Substitutions at the interface of a 70-residue minibinder against the methyltransferase RsmD

Target, the 16S rRNA (guanine(966)-N(2))-methyltransferase RsmD from an unclassified Chlamydiota, possibly one domain of it: MTLKIISGLFKGRVLKTPKGSSTRPTQGMLREAVFNICQNEIPDSKFLDLFAGSGAMGFEALSRGASHVTFVDQNRNATSCIKENIATLQMQAHTTLIPLNAARALEMLSKKSAQFDIIYIDPPYDIPFKLESVSPLLAPNGIVLLEERHNPKKPHAPQQAPHLQFKETRRFGIALLSIFHYIS
Starting minibinder, 70 residues: SEALRRRVEAFAAAARRRHGIEVTIEELDDDEDPDGVIFLLDLRKDGKEQTFFVWNNKSLDDLRAYVLGD

Predicted starting complex, target first:
């Protein structure tokens, strides 16, 4: 399968995806919605793609003018694929790829005093993610976008976390996208 | 592996010598390979810093091409 960048500097570029990945019809709609939501914040932003997978969100952010994108994923198929795509786009100077699990990556980023304007989070379905763990990494007016699996038999209640104000949740097929804004 | 470590150290020496880049190296355990090591490299020059990770020969080859032009 391939990844096609939707808009921006690399619009229409076809990138590689990890072997064994699948494409769902709603994935492009979700990606378009994410960047419509944060379109005014993306230019010159620092963007974190915390469970990067194919890197689709991070590469779209780069294409739309993010000044730096950090990709985090521990899976070697994912990290190898992301690294190859970074080289194809010649974006080494504007990217960092961290081949660690999220907890270790967040700890390292915190020690380096890294801050992000936008954090995108798409954790594995089986593992709850504590949203408060990203609060220390948010720049003033930062935005968190959390992707979760929709369970139609369970009412969705957005997480509560210190310094994060819930704004809305949108549904895209089997995915829910929740948006939070950093409050100091 | 010991062979990868030697190649990482050679890269750091070349970057320092050929380009005046300050290189620091930290070794991390590899969650995906209990016998493996991930090398965290901070490259610093002219007030700019960039962080790279190396976990196999391919990732090192890519870094060498980007930094040294090899």
């Amino acid at each position: 399968m391939t990844l096609k960048i939707i808009s921006g500097l690399f619009k229409g570029r076809v990138l590689k995806t990890p072997k064994g990945s699948s494409t769902r019809p709603t994935q492009g709609m979700l990606r378009e919605a994410v960047f419509n939501i944060c379109q005014n914040e993306i230019p010159d932003s620092k963007f974190l793609d915390l469970f990067a997978g194919s890197g689709a969100m991070g590469f779209e952010a780069l294409s739309r003018g993010a000044s730096h994108v950090t990709f985090v994923d521990q899976n070697r198929n994912a990290t190898s694929c992301i690294k190859e795509n970074i080289a194809t786009l010649q974006m080494q100077a504007h990217t960092t790829l961290i081949p660690l699990n999220a907890a270790r990556a967040l700890e390292m980023l915190s020690k380096k005093s890294a801050q992000f304007d936008i954090i995108y989070i798409d954790p594995p379905y089986d593992i709850p993610f504590k949203l408060e763990s990203v609060s220390p990494l948010l720049a003033p007016n930062g935005i968190v976008l959390l992707e979760e699996r929709h369970n139609p038999k369970k009412p969705h209640a957005p997480q509560q976390a210190p310094h994060l104000q819930f704004k809305e949740t949108r549904r895209f097929g089997i995915a829910l996208l929740s948006i939070f804004h950093y409050i100091s | 592996s010991e062979a990868l470590r030697r190649r990482v150290e050679a890269f750091a020496a070349a970057a320092r010598r050929r380009h005046g880049i300050e290189v620091t190296i930290e070794e991390l355990d590899d969650d995906e390979d209990p016998d493996g090591v991930i090398f965290l490299l901070d490259l610093r020059k002219d007030g700019k810093e960039q962080t790279f990770f190396v976990w196999n020969n391919k990732s090192l080859d890519d870094l060498r091409a980007y930094v040294l032009g090899d």

RsmD enzymes methylate a single guanine of the small-subunit ribosomal RNA. Every structure and every outcome below is computed; nothing here has been measured in a laboratory.

The site on the target combines a helix running through Arg76, Thr79, Lys83, Glu84 and Ala87, a strand at Thr95 to Ile98, a loop at Pro99 to Asn101, and a second helix carrying Arg104, Met108 and Lys112. It is therefore a greasy patch (Leu97, Ile98, Pro99, Leu100, Met108) ringed by basic side chains.

The starting binder meets the patch with Leu28, Ile38, Leu40 and Phe53. Around them, Asp30 pairs with the target's Arg76, Asp31 with Arg104, and Asp42 and Glu49 with Lys112. Trp55 lies against Arg76, Thr79 and Pro99, while Ser59 and Asp62, on the binder's second helix, rest on Lys83.

Trial 1 makes the substitutions Leu28→Trp/Phe53→Leu, and the pair comes out far behind the starting design in the prediction. The starting design therefore remains the incumbent. In it, Leu28 covers the target's Leu100, and Phe53 covers Ile98, Pro99 and Met108. The variant is not placed confidently, so its new contacts cannot be read. A plausible inference is that side chains of a different size no longer fit this apolar patch, but the pair does not show which change matters more.

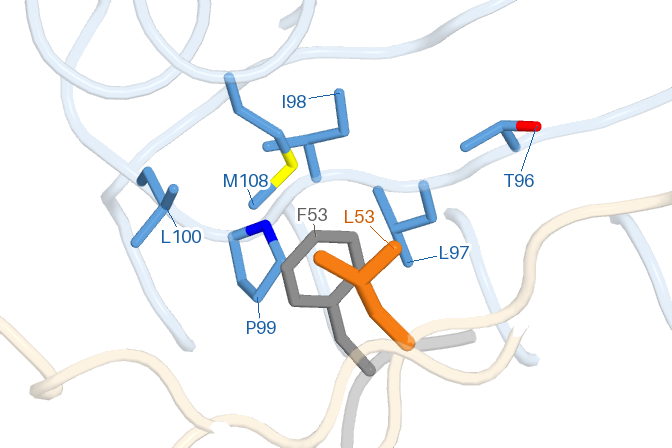
Close-up of Phe53→Leu, with the old side chain in gray, the new one in orange, and the target's Thr95 to Leu100 region and Met108 in blue. Only one of the repeated predictions is pictured each time, with dashes for its possible hydrogen bonds; a bond that most other predictions lack is treated as absent in the text.

Trial 2 makes a single substitution in a binder loop, Glu32→Trp, and it comes out ahead in the prediction. Trp32 is carried forward in the new incumbent. Glu32 lies against the target's Gln74 and Arg76; Trp32 lies against Asn75 and Arg76. The gain probably reflects the broad aromatic surface that Trp offers to the Arg76 side chain. It comes even though the salt bridge between the binder's Glu49 and the target's Lys112 disappears from the model.

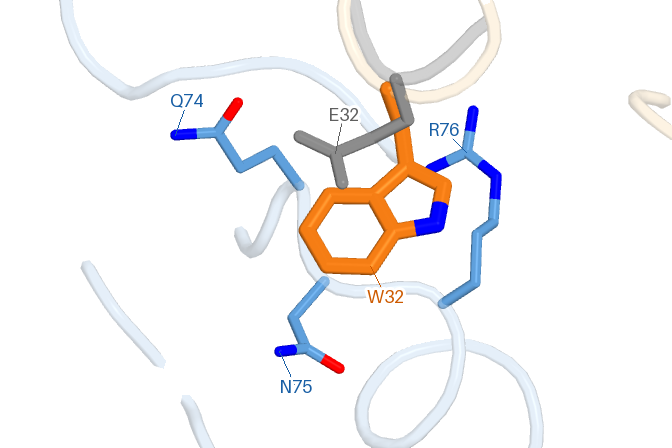
Close-up of Glu32→Trp beside the target's Gln74, Asn75 and Arg76.

Trial 3 combines Glu49→Tyr/Asp62→Phe, and comes out behind the incumbent, which is kept. Glu49 has only a marginal contact with the target's Lys112, and Tyr49 has no lasting one. On the second helix, Phe62 keeps the contact of Asp62 with Lys83 and adds Ala87. The contacts at position 62 thus grow while the prediction falls, and they do not explain the result.

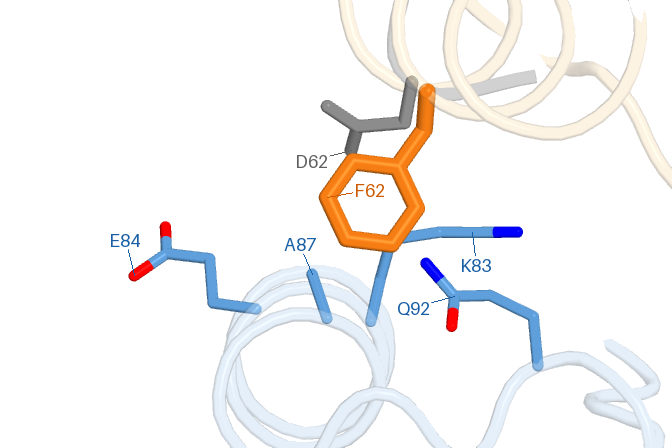
Close-up of Asp62→Phe near the target's Lys83, Glu84, Ala87 and Gln92.

Trial 4 joins Asp29→Ala/Phe53→Ile; the prediction puts it far behind, and the incumbent stands. Asp29 reaches the target's Arg104 through a backbone hydrogen bond, which Ala could in principle also make. Phe53 sits on Ile98, Pro99 and Met108. With no trustworthy placement for the variant, the cause stays open, though the loss of an aromatic ring from the apolar patch is a reasonable suspect.

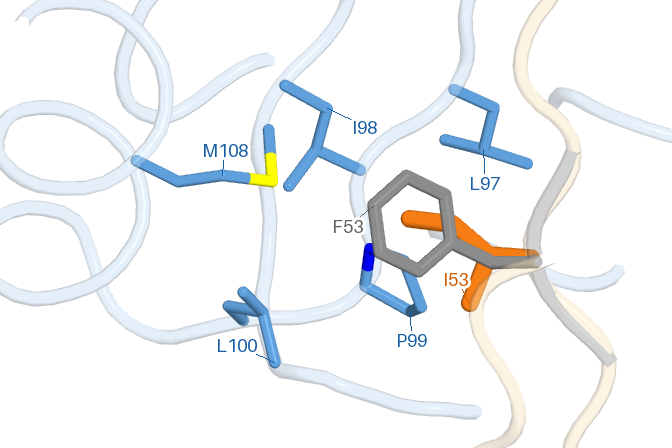
Close-up of Phe53→Ile, laid onto the earlier design's pose, with the target's Leu97, Ile98, Pro99, Leu100 and Met108.

Trial 5 returns to the second helix with Asp62→Met alone, which comes out ahead in the prediction and becomes part of the incumbent. Asp62 touches only the target's Lys83, whereas Met62 touches both Lys83 and Glu84. Nearby, the binder's Lys58 now forms a salt bridge with Glu84, and Trp55 gains contact with Leu97. The likely advantage is the longer, uncharged side chain, which covers more of the target helix than Asp does.

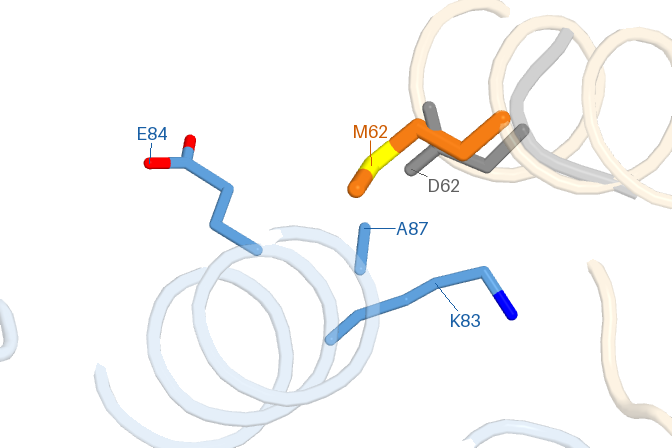
Close-up of Asp62→Met near the target's Lys83, Glu84 and Ala87.

Trial 6 pairs Leu28→Tyr/Asp30→Gln and comes out far behind, leaving the incumbent unchanged. Leu28 rests on the target's Leu100, and Asp30 holds a salt bridge with Arg76. The variant has no reliable pose from which to read replacements. Gln carries no charge and cannot restore that salt bridge, which may contribute, but the shares of the two substitutions cannot be separated.

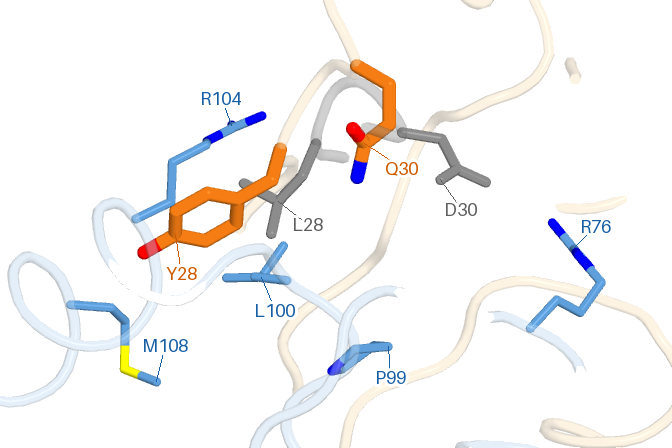
Close-up of Leu28→Tyr and Asp30→Gln, with the target's Arg76, Pro99, Leu100, Arg104 and Met108.

Trial 7 tests Asp42→Pro/Phe53→Arg, and the prediction again drops far below the incumbent, which is retained. Asp42 pairs with the target's Lys112, while Phe53 now covers Leu97, Ile98, Pro99 and Met108. The model gives the variant no dependable position. Placing a charged Arg against so apolar a surface is expected to be costly, although the change to Pro may also do harm.

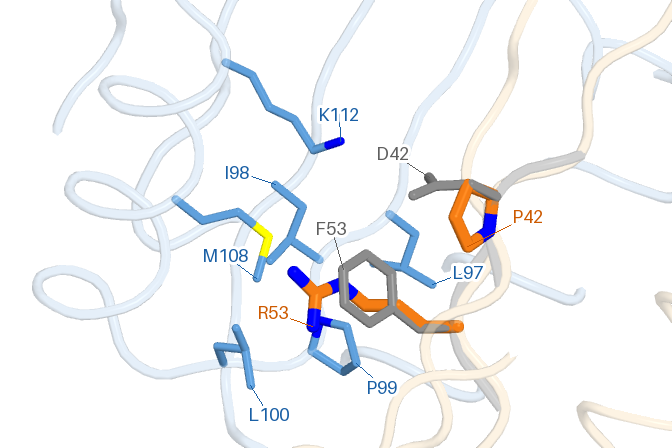
Close-up of Phe53→Arg and Asp42→Pro, laid onto the earlier design's pose, with the target's Leu97 to Leu100, Met108 and Lys112.

Trial 8 couples Leu40→Ile/Ser59→Glu and comes out behind in the prediction, so neither substitution is kept. Residue 40 has the same marginal contact with the target's Met108 before and after. Glu59 keeps the contact of Ser59 with Lys83 and adds a salt bridge to it, as opposite charges would suggest. Meanwhile the binder's Trp55 loses its contacts with Lys83 and Leu97. That loss may outweigh the new salt bridge, but the pairing leaves this uncertain.

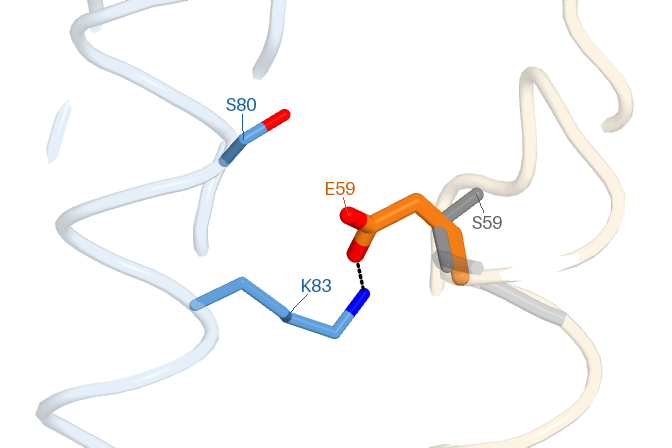
Close-up of Ser59→Glu beside the target's Ser80 and Lys83.

Trial 9 isolates position 40 with Leu40→Phe, which comes out far behind the incumbent; Leu40 stays. Leu40 makes only a slight contact with the target's Met108, too little to account for so large a drop. The variant cannot be placed with confidence. The bulk of the Phe ring is the simplest suspect, and it may disturb the fit around the position more than the contact itself.

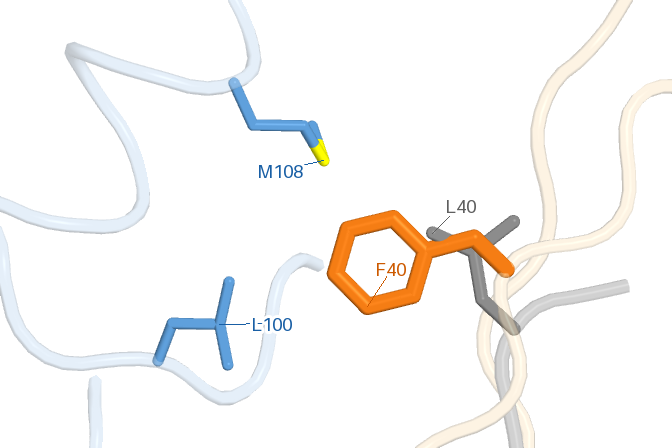
Close-up of Leu40→Phe near the target's Leu100 and Met108.

Trial 10 combines Glu49→Leu/Met62→Asn, and it too lands far behind in the prediction, so the incumbent holds. Leu49 loses the faint contact that Glu49 has with the target's Lys112. Met62 covers Lys83 and Glu84, but Asn62 merely grazes Lys83. The shorter, more polar Asn probably gives up useful surface on the helix, though the substitution at 49 is not excluded as a contributor.

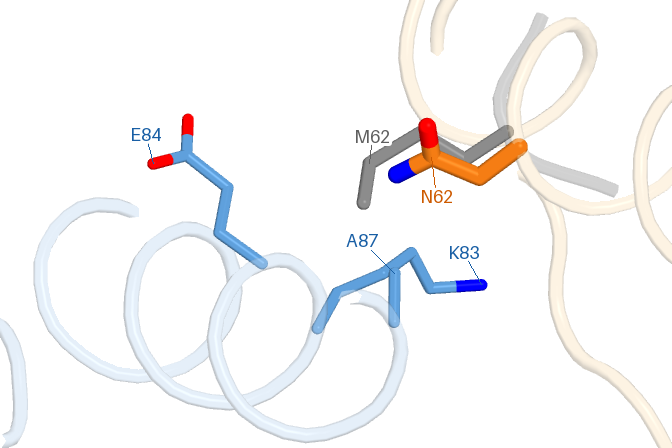
Close-up of Met62→Asn near the target's Lys83, Glu84 and Ala87.

Trial 11 makes Leu40→Val alone and comes out level with the incumbent, which is left as it is. The slight contact between Leu40 and the target's Met108 vanishes with Val40, at no visible predicted cost. Val is a little smaller than Leu and equally apolar, so the position apparently tolerates a modest trim.

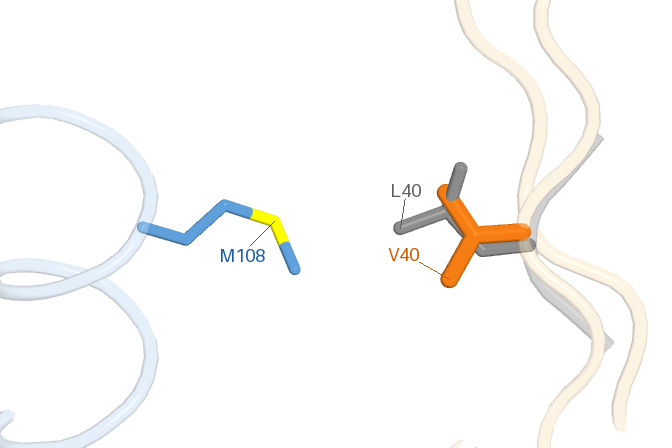
Close-up of Leu40→Val beside the target's Met108.

Trial 12 sets charges at two apolar positions, Leu28→Glu/Ile38→Lys, and comes out far behind. The incumbent keeps Leu28 on the target's Leu100 and Ile38 on Pro99. No firm pose emerges for the variant. Charged side chains suit such greasy neighbors poorly, which is the likely reason, but the trial does not say which of the two costs more.

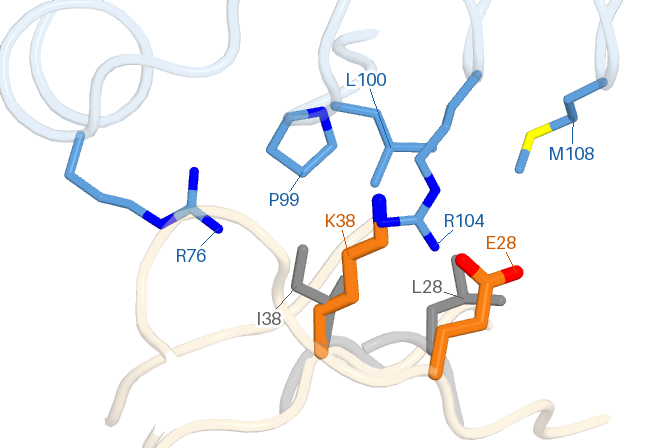
Close-up of Ile38→Lys and Leu28→Glu, laid onto the earlier design's pose, with the target's Arg76, Pro99, Leu100, Arg104 and Met108.

Trial 13 applies Trp32→Glu/Gln50→Arg, and the prediction places it far behind; Trp32 and Gln50 both remain. Glu32 returns to the target's Gln74 and Arg76 in place of Asn75 and Arg76. Arg50 keeps the side-chain hydrogen bond of Gln50 to the backbone of Gln92, and adds one to the backbone of Thr95 and a contact with Ala93. More contacts at 50 therefore do not rescue the pair. Losing the aromatic surface at 32 fits the result, but Arg50 may share the blame.

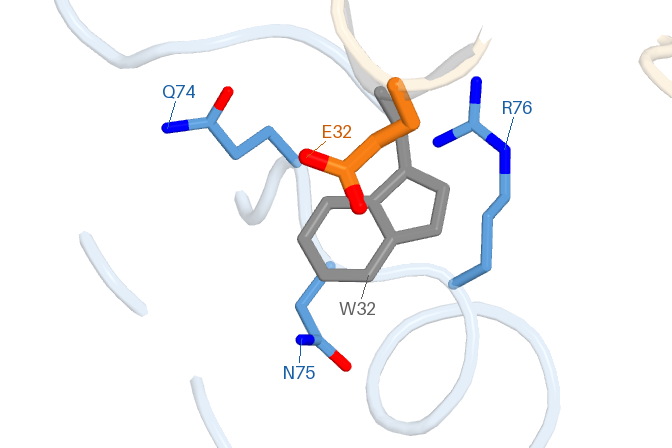
Close-up of Trp32→Glu beside the target's Gln74, Asn75 and Arg76.

Trial 14 joins Ala14→Asp/Ser59→Thr and comes out ahead in the prediction, so both substitutions enter the incumbent. Position 14, on the binder's first helix, has no lasting contact with the target in either form. Thr59 touches Lys83 more lightly than Ser59 does, and contacts made by Trp55 and Met62 also thin out. The contacts do not explain the gain, and neither substitution can be credited alone.

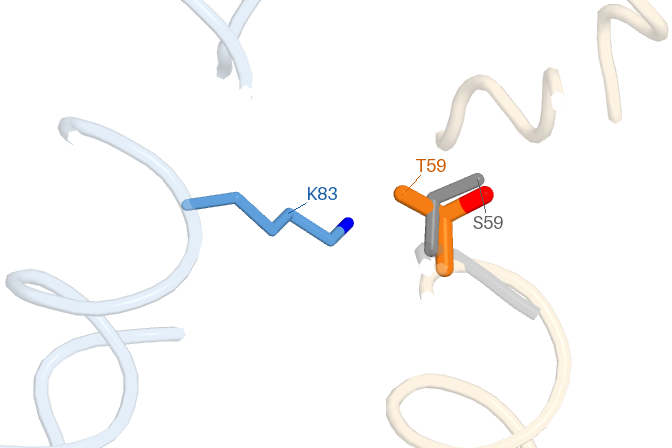
Close-up of Ser59→Thr beside the target's Lys83.

Trial 15 replaces an acid with a base, Glu49→Arg, and comes out about even with the incumbent, which keeps Glu49. Glu49 has a salt bridge with the target's Lys112; Arg49 has no stable contact, as expected between two positive charges. The salt bridge from the binder's Asp42 to Lys112 is lost as well. Since the prediction hardly moves, these pairings at Lys112 seem to carry little weight.

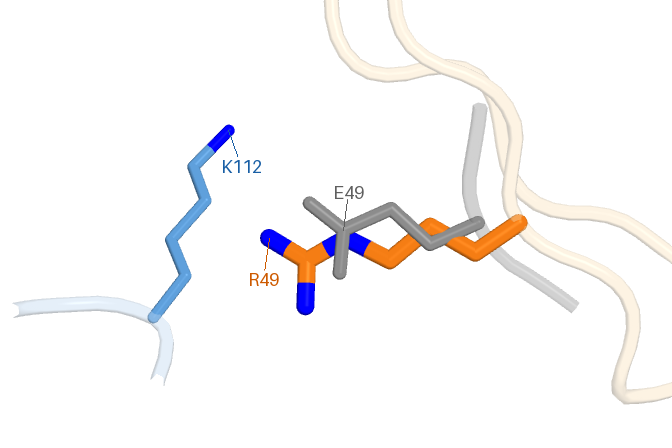
Close-up of Glu49→Arg beside the target's Lys112.

Trial 16 tests Ile38→Ala on its own and comes out far behind the incumbent, so Ile38 stays. Ile38 lies on the target's Pro99. The variant has no confident placement, but the small Ala side chain probably leaves that contact unfilled. Here the large predicted loss belongs to position 38 alone.

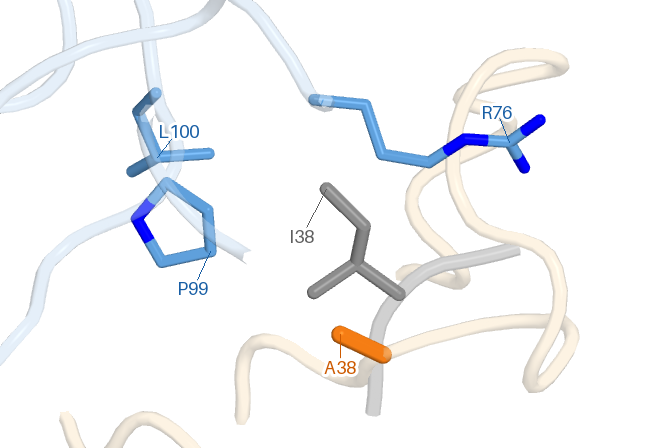
Close-up of Ile38→Ala near the target's Arg76, Pro99 and Leu100.

The best design overall is the incumbent from trial 14, which carries Ala14→Asp, Glu32→Trp, Ser59→Thr and Asp62→Met. It comes out far ahead of the starting design in the prediction, with a confidently modelled interface.

Final minibinder: SEALRRRVEAFAADARRRHGIEVTIEELDDDWDPDGVIFLLDLRKDGKEQTFFVWNNKTLDMLRAYVLGD

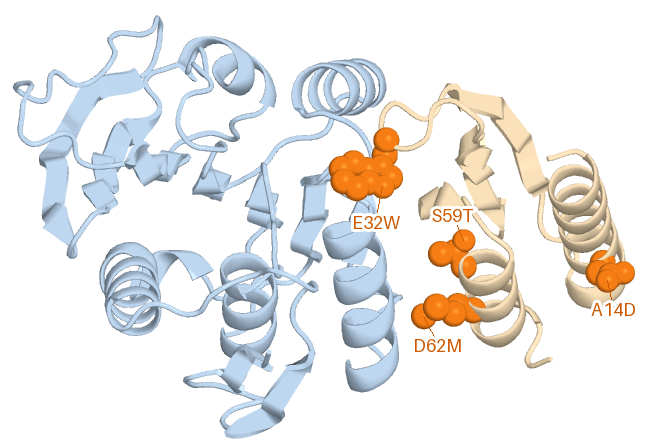
The whole final complex, with the target in pale blue, the binder in pale orange, and the side chains that differ from the start as orange spheres.

For this target, the predictions favor a binder with an apolar core that fits closely over Leu97, Ile98, Pro99, Leu100 and Met108. Ile38 has the clearest support, since trimming it to Ala is enough for a large predicted loss. Phe53 and Leu28 probably matter too: every replacement tried at either one falls far behind, but always alongside a second substitution. Position 40 wants a modest aliphatic side chain; Val matches Leu, while Phe is far worse.

At the edge, an aromatic side chain at 32 is favored against Arg76, and Met is favored over Asp at 62, above Lys83 and Glu84. Asn and Phe at 62 appear only in pairs that fall behind, so their own effects remain uncertain. Acids at 30 and 31 suit Arg76 and Arg104 by charge, although 30 is tested only in a pair and 31 not at all. The salt bridges to Lys112 look dispensable, at least when Glu49 becomes Arg.

What to avoid, on these predictions, is a shrunken side chain at 38 or a bulky ring at 40. Charge within the apolar core is also best avoided, with the caution that it is tested only in pairs. Added contacts are no guarantee either: the pairs containing Phe62, Glu59 and Arg50 all gain some at those positions and still come out behind.